The starting design is an antibody Fv modelled against phosphopantetheine adenylyltransferase from Gammaproteobacteria. Its VH loops lie mainly against the target's strands, while its VL loops reach both a strand and a neighbouring helix. All structures and outcomes here are computed predictions, not experimental measurements.

Target sequence: MSTKAIYPGTFDPITNGHIDIVTRAASMFDKVVLAIAASPSKKPMFSLDERIALAEQATAHLVNVEVIGFQ

Starting design: VH: EVQLVQSGAEVKKPGASVKVSCKASGYTSDDDLMHWVRQAPGQGLEWIGGILFQIGDEVYRRKFQGRVTMTADTSTSTVYMELSSLRSEDTAVYYCARHDGFLYTYVWGQGTLVTVSS VL: DVQVTQSPSSLSASVGDRVTITCRSSQSMSDDYEANAMSWYLHKPGKAPQLLIYEVKTRASGVPDRFSGSGSGTDFTLTISSLQPEDFATYYCMQLFVTIITFGQGTKVEIK

Folding the sequences together gives this model.
């Protein structure tokens, strides 16, 4: 069984600080799931789809990071 | 306001499995993390793993990988932890804990004593 | 692997003493993006752990101001400015890194 970490948050949008954290996690675990909450009560600046796309772009260099959204 | 109520104490034999439940009552956030922590007699606190409640996605400490399974039932606001292939070293009080939003404040269950004896 | 080393493992002190407990982490705590934080817990036998300090230095609700946290990078400190009889307990630091929780080994504080 491979090791895994989950990084949940709103990521509106993902920042360099978030990228630092996920990069460190990617070096420590076989898989990192960056889980983006829809968070409608926080009235995010970007849509969920936009936040996913931005996070995928920002983490594209990390082969073991998967970006998902959830409600 | 949120309370975590765990299932009762268990006595098991080596090689058996145990499944502990943790039910949240009151208001809950669907994007919170639920964790399991244990303390064996005379030992410190030890993290076992966690589960992102809404999607049922889980992470485990490497030591427990392959022996632990965590599941969530959103319809009953309940999280379960099952630990298999029990040994005497697994005798401990098992706590569930909930991350209260993103404030890094944890609400703890009352603890469940699991005793593994031959 | 995130490793957290706590010291001392135990101490004895009198009521009114200043007590200092330290933790060192193998991972820097330069960021706090809902994912990377140091906190401190009090634990008494038969009770659930009690949160004292989160995000390095922020006291939890209801925690007396004699408890304070400080530190940065890899080195962190819990200070009890004037030890009280109810402070007899075991104290743990806890690092949260993404969903991974690592506890220090614990410090048992005994009141003389």
């Amino acid at each position: 069984m491979s090791t895994k970490a989950i990084y949940p948050g709103t990521f509106d949008p993902i920042t360099n600080g978030h990228i630092d954290i996920v990069t460190r996690a990617a070096s420590m675990f076989d898989k990192v799931v960056l889980a983006i909450a829809a968070s409608p009560s926080k009235k995010p600046m970007f849509s969920l789809d936009e936040r996913i796309a931005l996070a995928e772009q920002a983490t594209a260099h990390l082969v073991n990071v998967e970006v998902i959204g959830f409600q | 306001e949120v309370q975590l109520v765990q299932s009762g104490a268990e006595v098991k034999k080596p090689g058996a499995s145990v499944k502990v439940s943790c039910k949240a009552s009151g208001y809950t956030s669907d994007d919170d993390l639920m964790h399991w922590v244990r303390q064996a007699p005379g030992q410190g606190l030890e993290w076992i793993g966690g589960i992102l409640f809404q999607i049922g996605d889980e992470v485990y400490r490497r030591k427990f990988q392959g022996r632990v399974t965590m599941t969530a039932d959103t319809s009953t606001s309940t999280v379960y932890m099952e630990l298999s292939s029990l040994r005497s070293e697994d005798t401990a009080v098992y706590y569930c804990a909930r991350h209260d939003g993103f404030l890094y404040t944890y609400v703890w269950g009352q603890g469940t004593l699991v005793t593994v004896s031959s | 692997d995130v490793q957290v080393t706590q010291s001392p493992s135990s101490l004895s002190a009198s009521v009114g003493d200043r007590v200092t407990i330290t933790c060192r982490s193998s991972q820097s705590m330069s960021d706090d993006y809902e994912a990377n934080a140091m906190s401190w817990y009090l634990h008494k036998p038969g009770k659930a752990p009690q949160l004292l300090i989160y995000e390095v230095k922020t006291r939890a609700s209801g925690v007396p101001d004699r408890f304070s946290g400080s530190g940065s990078g890899t080195d962190f400190t819990l200070t009890i400015s004037s030890l009280q009889p109810e402070d007899f307990a075991t104290y743990y630091c806890m690092q949260l890194f993404v969903t991974i929780i690592t506890f220090g080994q614990g410090t048992k504080v005994e009141i003389k």

Numbering is sequential along each chain and follows no antibody scheme. Binder residues are labelled VH or VL. VH Leu52, Gln54 and Ile55 gather around target Phe70, and VH Asp57 forms a salt bridge with target Lys4. CDR-L3 pairs with the backbone of target Ile6 and rests VL Phe97 on the helix. Each mutant is made from the working design, the best so far, and compared with it.

VH Leu33 to Phe alters a CDR-H1 residue that touches target Pro8. In this model, the substitution appears to improve binding, and it is carried forward. The ring lies against target Ile6 instead, while VL Thr99 loses its packing there. The larger side chain may fill the space beside this hydrophobic strand better.

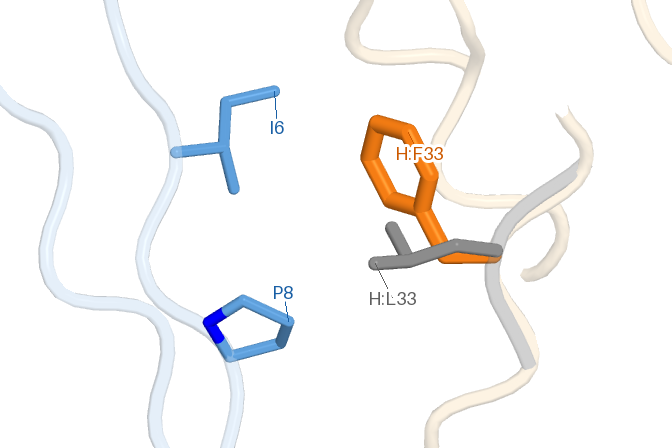
VH Leu33 to Phe, with the old side chain gray, the new one orange, and target Ile6 and Pro8 blue. The close-ups each come from a single predicted structure, whose polar contacts are dashed; the text follows the consensus of the predictions, so the two can differ.

VL Glu34 to Asp shortens a CDR-L1 side chain that hydrogen-bonds to target His18. The mutant is predicted to bind about as strongly as the working design and is not kept. Aspartate has no stable target contact, while VL Phe97 gains one with target Phe29, possibly offsetting the loss.

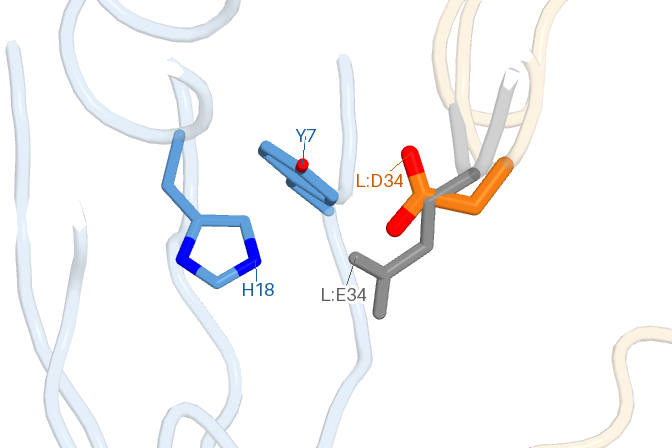
VL Glu34 to Asp, with target Tyr7 and His18.

VL Val56 to Ile enlarges a CDR-L2 residue with no lasting target contact. This variant brings no predicted gain or loss, so valine stays. Isoleucine also remains off the target, which probably explains the result.

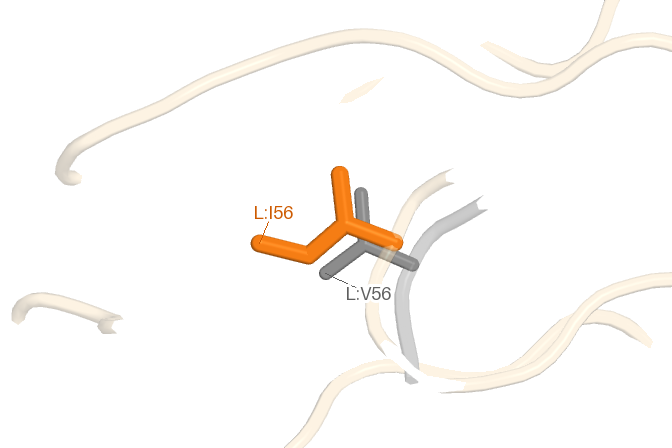
VL Val56 to Ile, with no target residue near enough to draw.

VL Met38 to Leu changes a CDR-L1 residue that likewise does not engage the target. With this substitution, binding is expected to be comparable, and the working design stands. Leucine adds no contact and seems to leave the interface undisturbed.

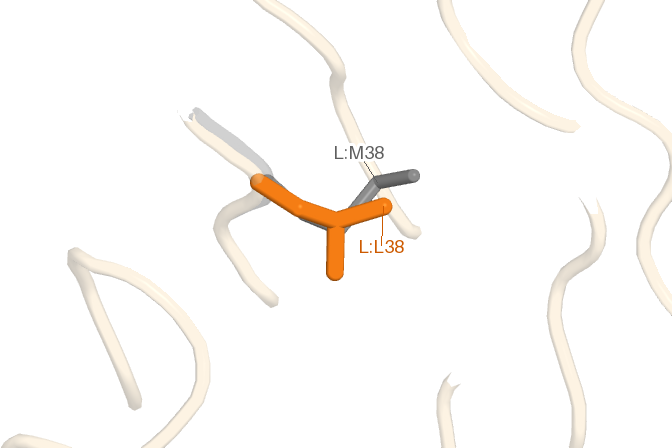
VL Met38 to Leu, with no target residue in drawing range.

VH Asp57 to Glu lengthens the CDR-H2 acid that pairs with target Lys4 and touches Ile6. The mutant roughly matches the working design in predicted binding and is set aside. Both interactions persist, suggesting that either acid serves. Elsewhere, VL Thr99 gains a backbone hydrogen bond with target Ile6, while VH Phe33 leaves that residue and VH Asp30 loses a hydrogen bond to target Ser39.

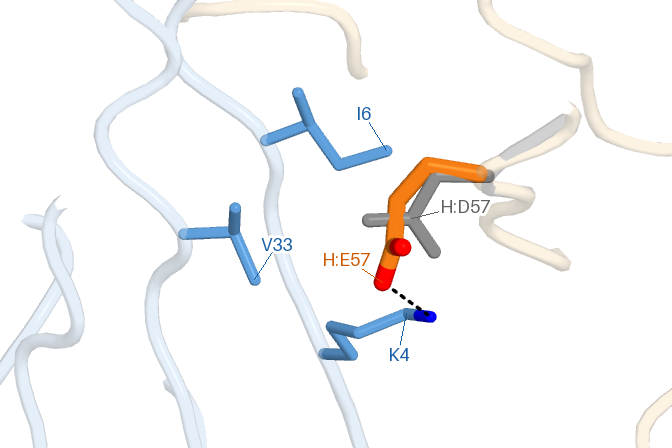
VH Asp57 to Glu, with target Lys4, Ile6 and Val33.

VH Gly101 to Leu adds a side chain at a CDR-H3 position with no stable target contact. In the model, binding improves, and this becomes the working design. Leucine settles against target Pro8, plausibly burying nonpolar surface vacated by the change at VH 33. The surrounding contacts shift just as in the preceding mutant, which points to the leucine's own packing as the benefit.

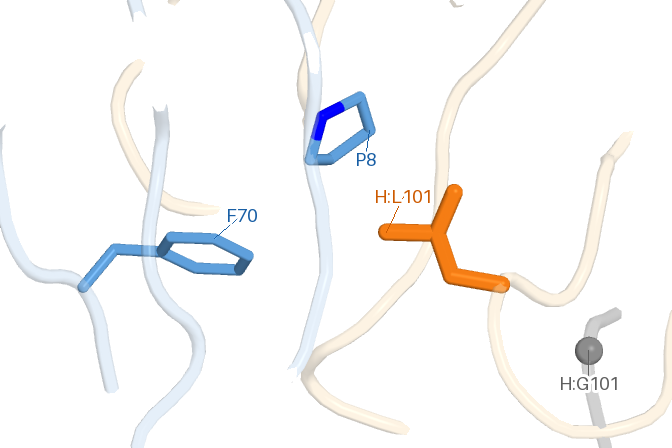
VH Gly101 to Leu, with target Pro8 and Phe70 and the old binder overlaid on the new pose.

VH Asp30 to Asn removes a charge from a CDR-H1 residue that grazes target Phe70 and Gln71. Computed binding is about as strong as before, so aspartate stays. Asparagine rests on target Gln71 and hydrogen-bonds to its backbone, and VH Gln54 also reaches it. These added contacts do not explain the unchanged result.

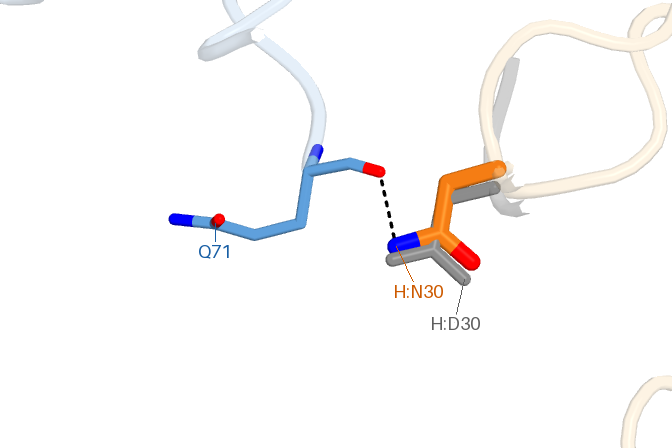
VH Asp30 to Asn, with target Gln71.

VL Thr99 to Ser removes a methyl group from a CDR-L3 residue that touches target Pro8 and hydrogen-bonds to the Ile6 backbone through both main chain and side chain. This variant is predicted to bind better and is kept. Serine preserves those bonds and packs against target Ile6 in place of Pro8. VH Phe33 regains target Ile6, and VH Phe102 reaches target Ser39. The unbranched side chain may let the loop seat more comfortably along the strand.

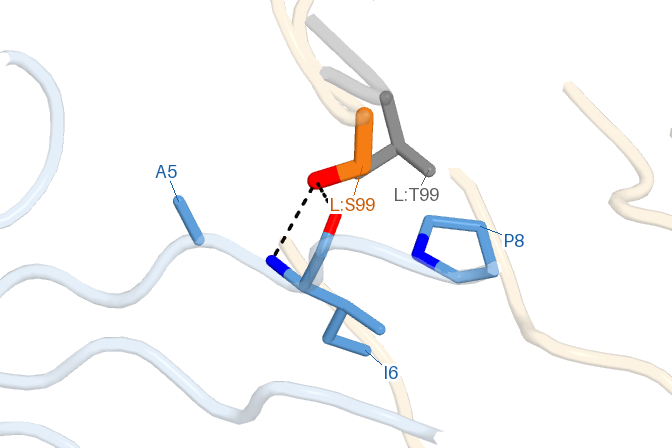
VL Thr99 to Ser, with target Ala5, Ile6 and Pro8.

VL Asn36 to Val makes a CDR-L1 residue lying on target Ile21 nonpolar. Binding is expected to be comparable, and the substitution is not retained. Valine still touches target Ile21, now joined by VL Ser30 and Ala35. However, VL Phe97 leaves that residue, VL Glu34 loses its bond to target His18, and VH Phe102 loses target Ser39, so the changes may cancel.

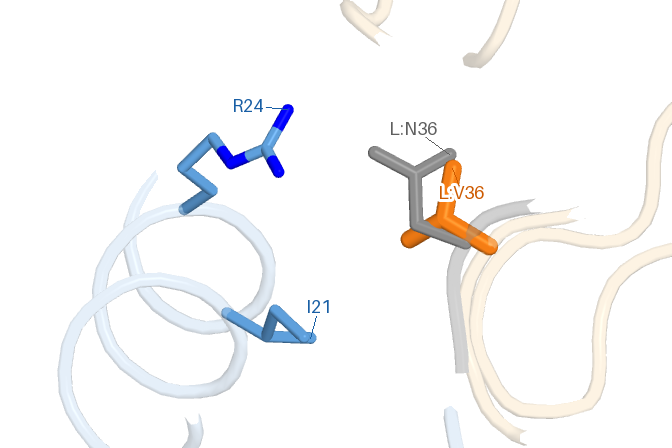
VL Asn36 to Val, with target Ile21 and Arg24.

VH Val59 to Thr places a hydroxyl where CDR-H2 lies along target Lys4, Ala5 and Ile6. The mutant about equals the working design in modelled binding, so valine stays. Threonine trades the packing for a hydrogen bond to the target Lys4 backbone, apparently an even exchange.

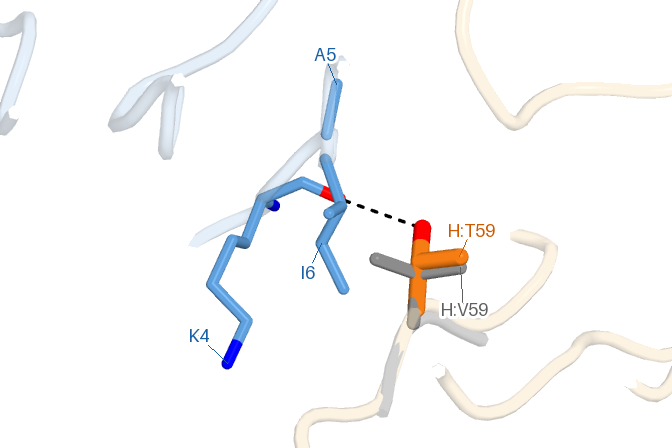
VH Val59 to Thr, with target Lys4, Ala5 and Ile6.

VH Glu58 to Asp shortens a CDR-H2 residue whose backbone hydrogen-bonds to target Lys4. In this model, binding appears no better or worse, and glutamate remains. The bond survives, presumably because it does not depend on side-chain length.

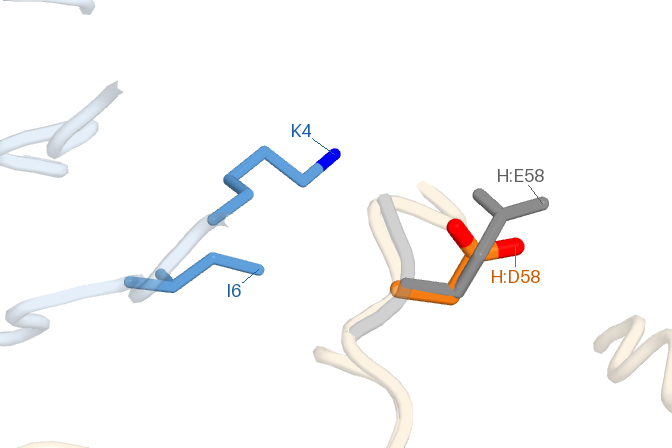
VH Glu58 to Asp, with target Lys4 and Ile6.

VH Glu58 to Thr removes the charge from the same partner of target Lys4. The mutant is predicted to bind about as strongly as the working design and is set aside. The backbone bond holds again, although VH Phe102 loses target Ser39. Together, the two substitutions suggest that this position acts through its main chain.

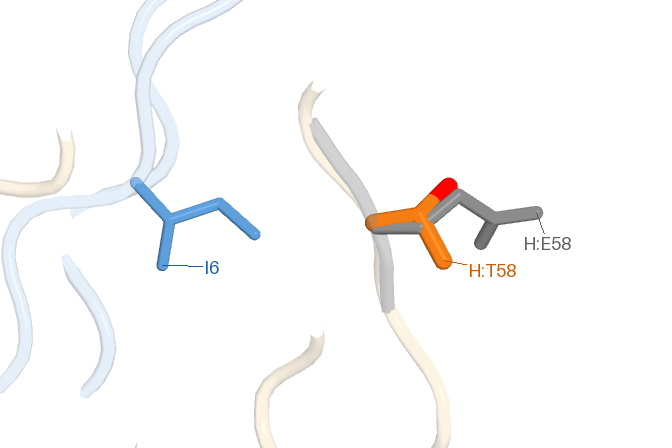
VH Glu58 to Thr, with target Ile6.

VL Phe97 to Met replaces the CDR-L3 ring that spans target Ile21, Arg24, Ala25 and Met28. This variant is predicted to bind worse and is dropped. Methionine retains only target Arg24 and Met28, suggesting that a flexible chain covers the helix less well than a broad ring. VL Ala35 picks up target Ile21, but VL Gln27 loses its hydrogen bond to target Arg24 and VH Phe102 leaves target Ser39.

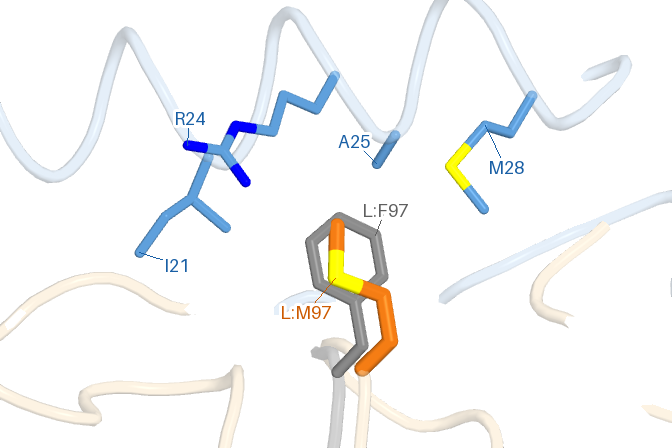
VL Phe97 to Met, with target Ile21, Arg24, Ala25 and Met28.

VH Asp31 to Ser alters a CDR-H1 residue that skims target Ala37, Ser39, Phe70 and Gln71. With this change, binding is expected to be similar, and the working design stands. Serine rests against target Phe70 but probably buries too little surface to matter.

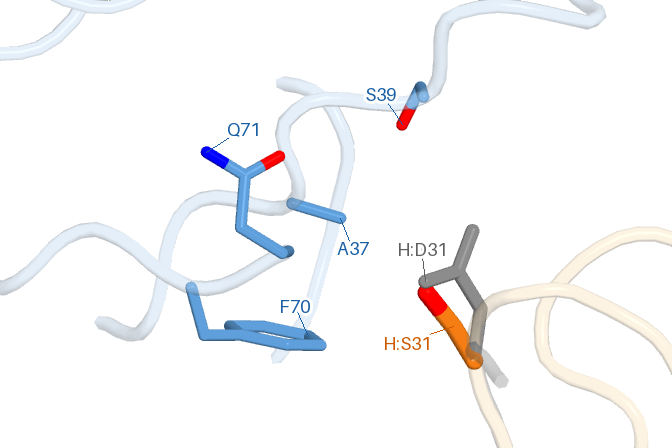
VH Asp31 to Ser, with target Ala37, Ser39, Phe70 and Gln71.

VL Ala35 to Gly removes a CDR-L1 methyl group that contacts target Tyr7. The mutant outperforms the working design in predicted binding and replaces it. Glycine only brushes target Tyr7 and Ile21, but neighbouring VL Glu34 gains a backbone hydrogen bond to target Tyr7 and packs against His18. Glycine's small size or backbone freedom may let the loop approach more closely.

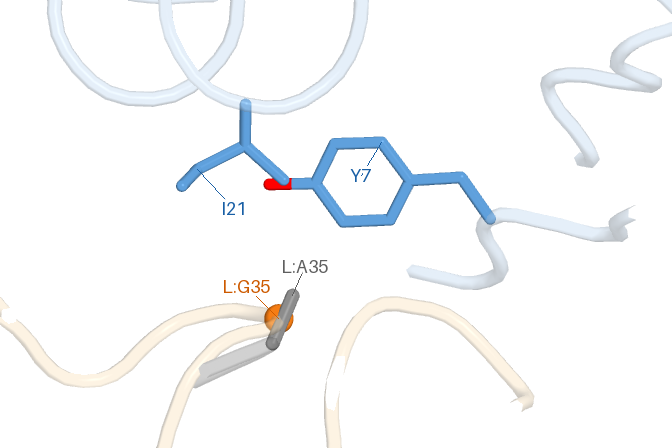
VL Ala35 to Gly, with target Tyr7 and Ile21.

VH Asp30 to Ile puts a hydrophobic side chain at a position in marginal contact with target Pro40, Phe70 and Gln71. In this model, binding appears essentially unchanged, so aspartate stays. Isoleucine leans on target Gln71, and, as with asparagine, this peripheral contact seems to add little.

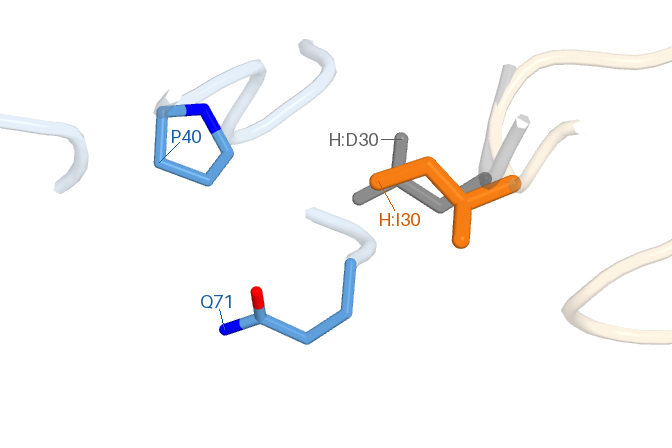
VH Asp30 to Ile, with target Pro40 and Gln71.

VH Leu52 to Tyr enlarges a CDR-H2 residue seated against target Phe70. The mutant is predicted to bind more weakly than the working design and is dropped. Tyrosine lies on target Ile6 and Pro8 instead. VH Phe33, Val59 and Phe102 lose their respective contacts with target Ile6, Lys4 and Lys42, suggesting that the ring crowds an already occupied surface.

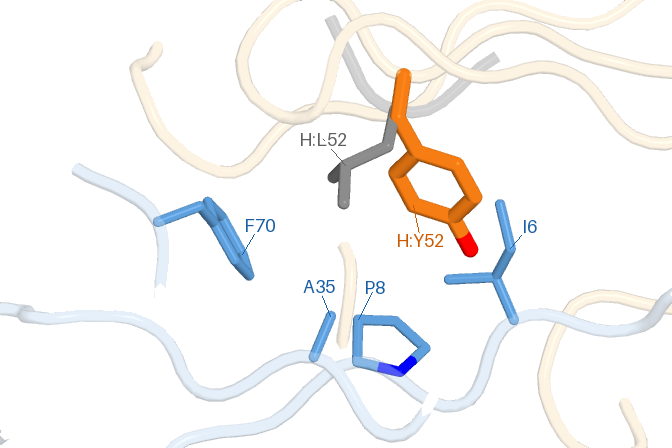
VH Leu52 to Tyr, with target Ile6, Pro8, Ala35 and Phe70.

The best design in the series combines VH Leu33 to Phe, VH Gly101 to Leu, VL Thr99 to Ser and VL Ala35 to Gly. It is predicted to bind far better than the starting design, and its interface is modelled with confidence.

Final design: VH: EVQLVQSGAEVKKPGASVKVSCKASGYTSDDDFMHWVRQAPGQGLEWIGGILFQIGDEVYRRKFQGRVTMTADTSTSTVYMELSSLRSEDTAVYYCARHDLFLYTYVWGQGTLVTVSS VL: DVQVTQSPSSLSASVGDRVTITCRSSQSMSDDYEGNAMSWYLHKPGKAPQLLIYEVKTRASGVPDRFSGSGSGTDFTLTISSLQPEDFATYYCMQLFVSIITFGQGTKVEIK

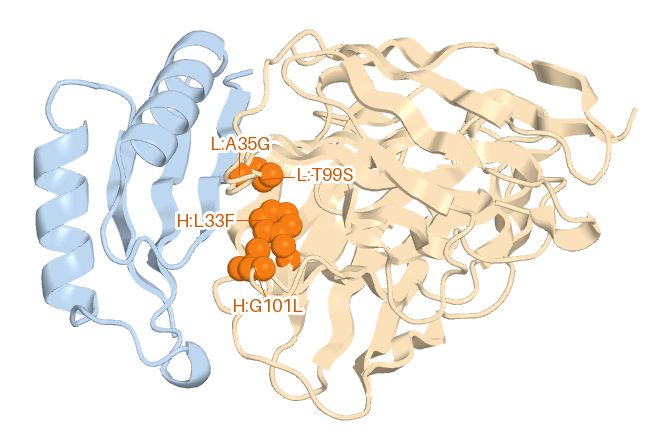
The final complex, with the target pale blue, the binder pale orange, and side chains that differ from the start as orange spheres.

Against this target, the predictions favor well-fitted hydrophobic side chains: an aromatic ring at VH 33 on target Ile6, leucine at VH 101 on target Pro8, leucine at VH 52 on target Phe70, and phenylalanine at VL 97 across the helix. Where loops meet the strand at target Ile6 and Tyr7, they favor small residues, namely serine at VL 99 and glycine at VL 35. Either acid at VH 57 maintains the salt bridge to target Lys4, while VH 58 tolerates the side chains tried. The predictions argue against a bulky tyrosine at VH 52 or exchanging the VL 97 ring for methionine, and they offer little reward for added contacts at VH 30 and 31.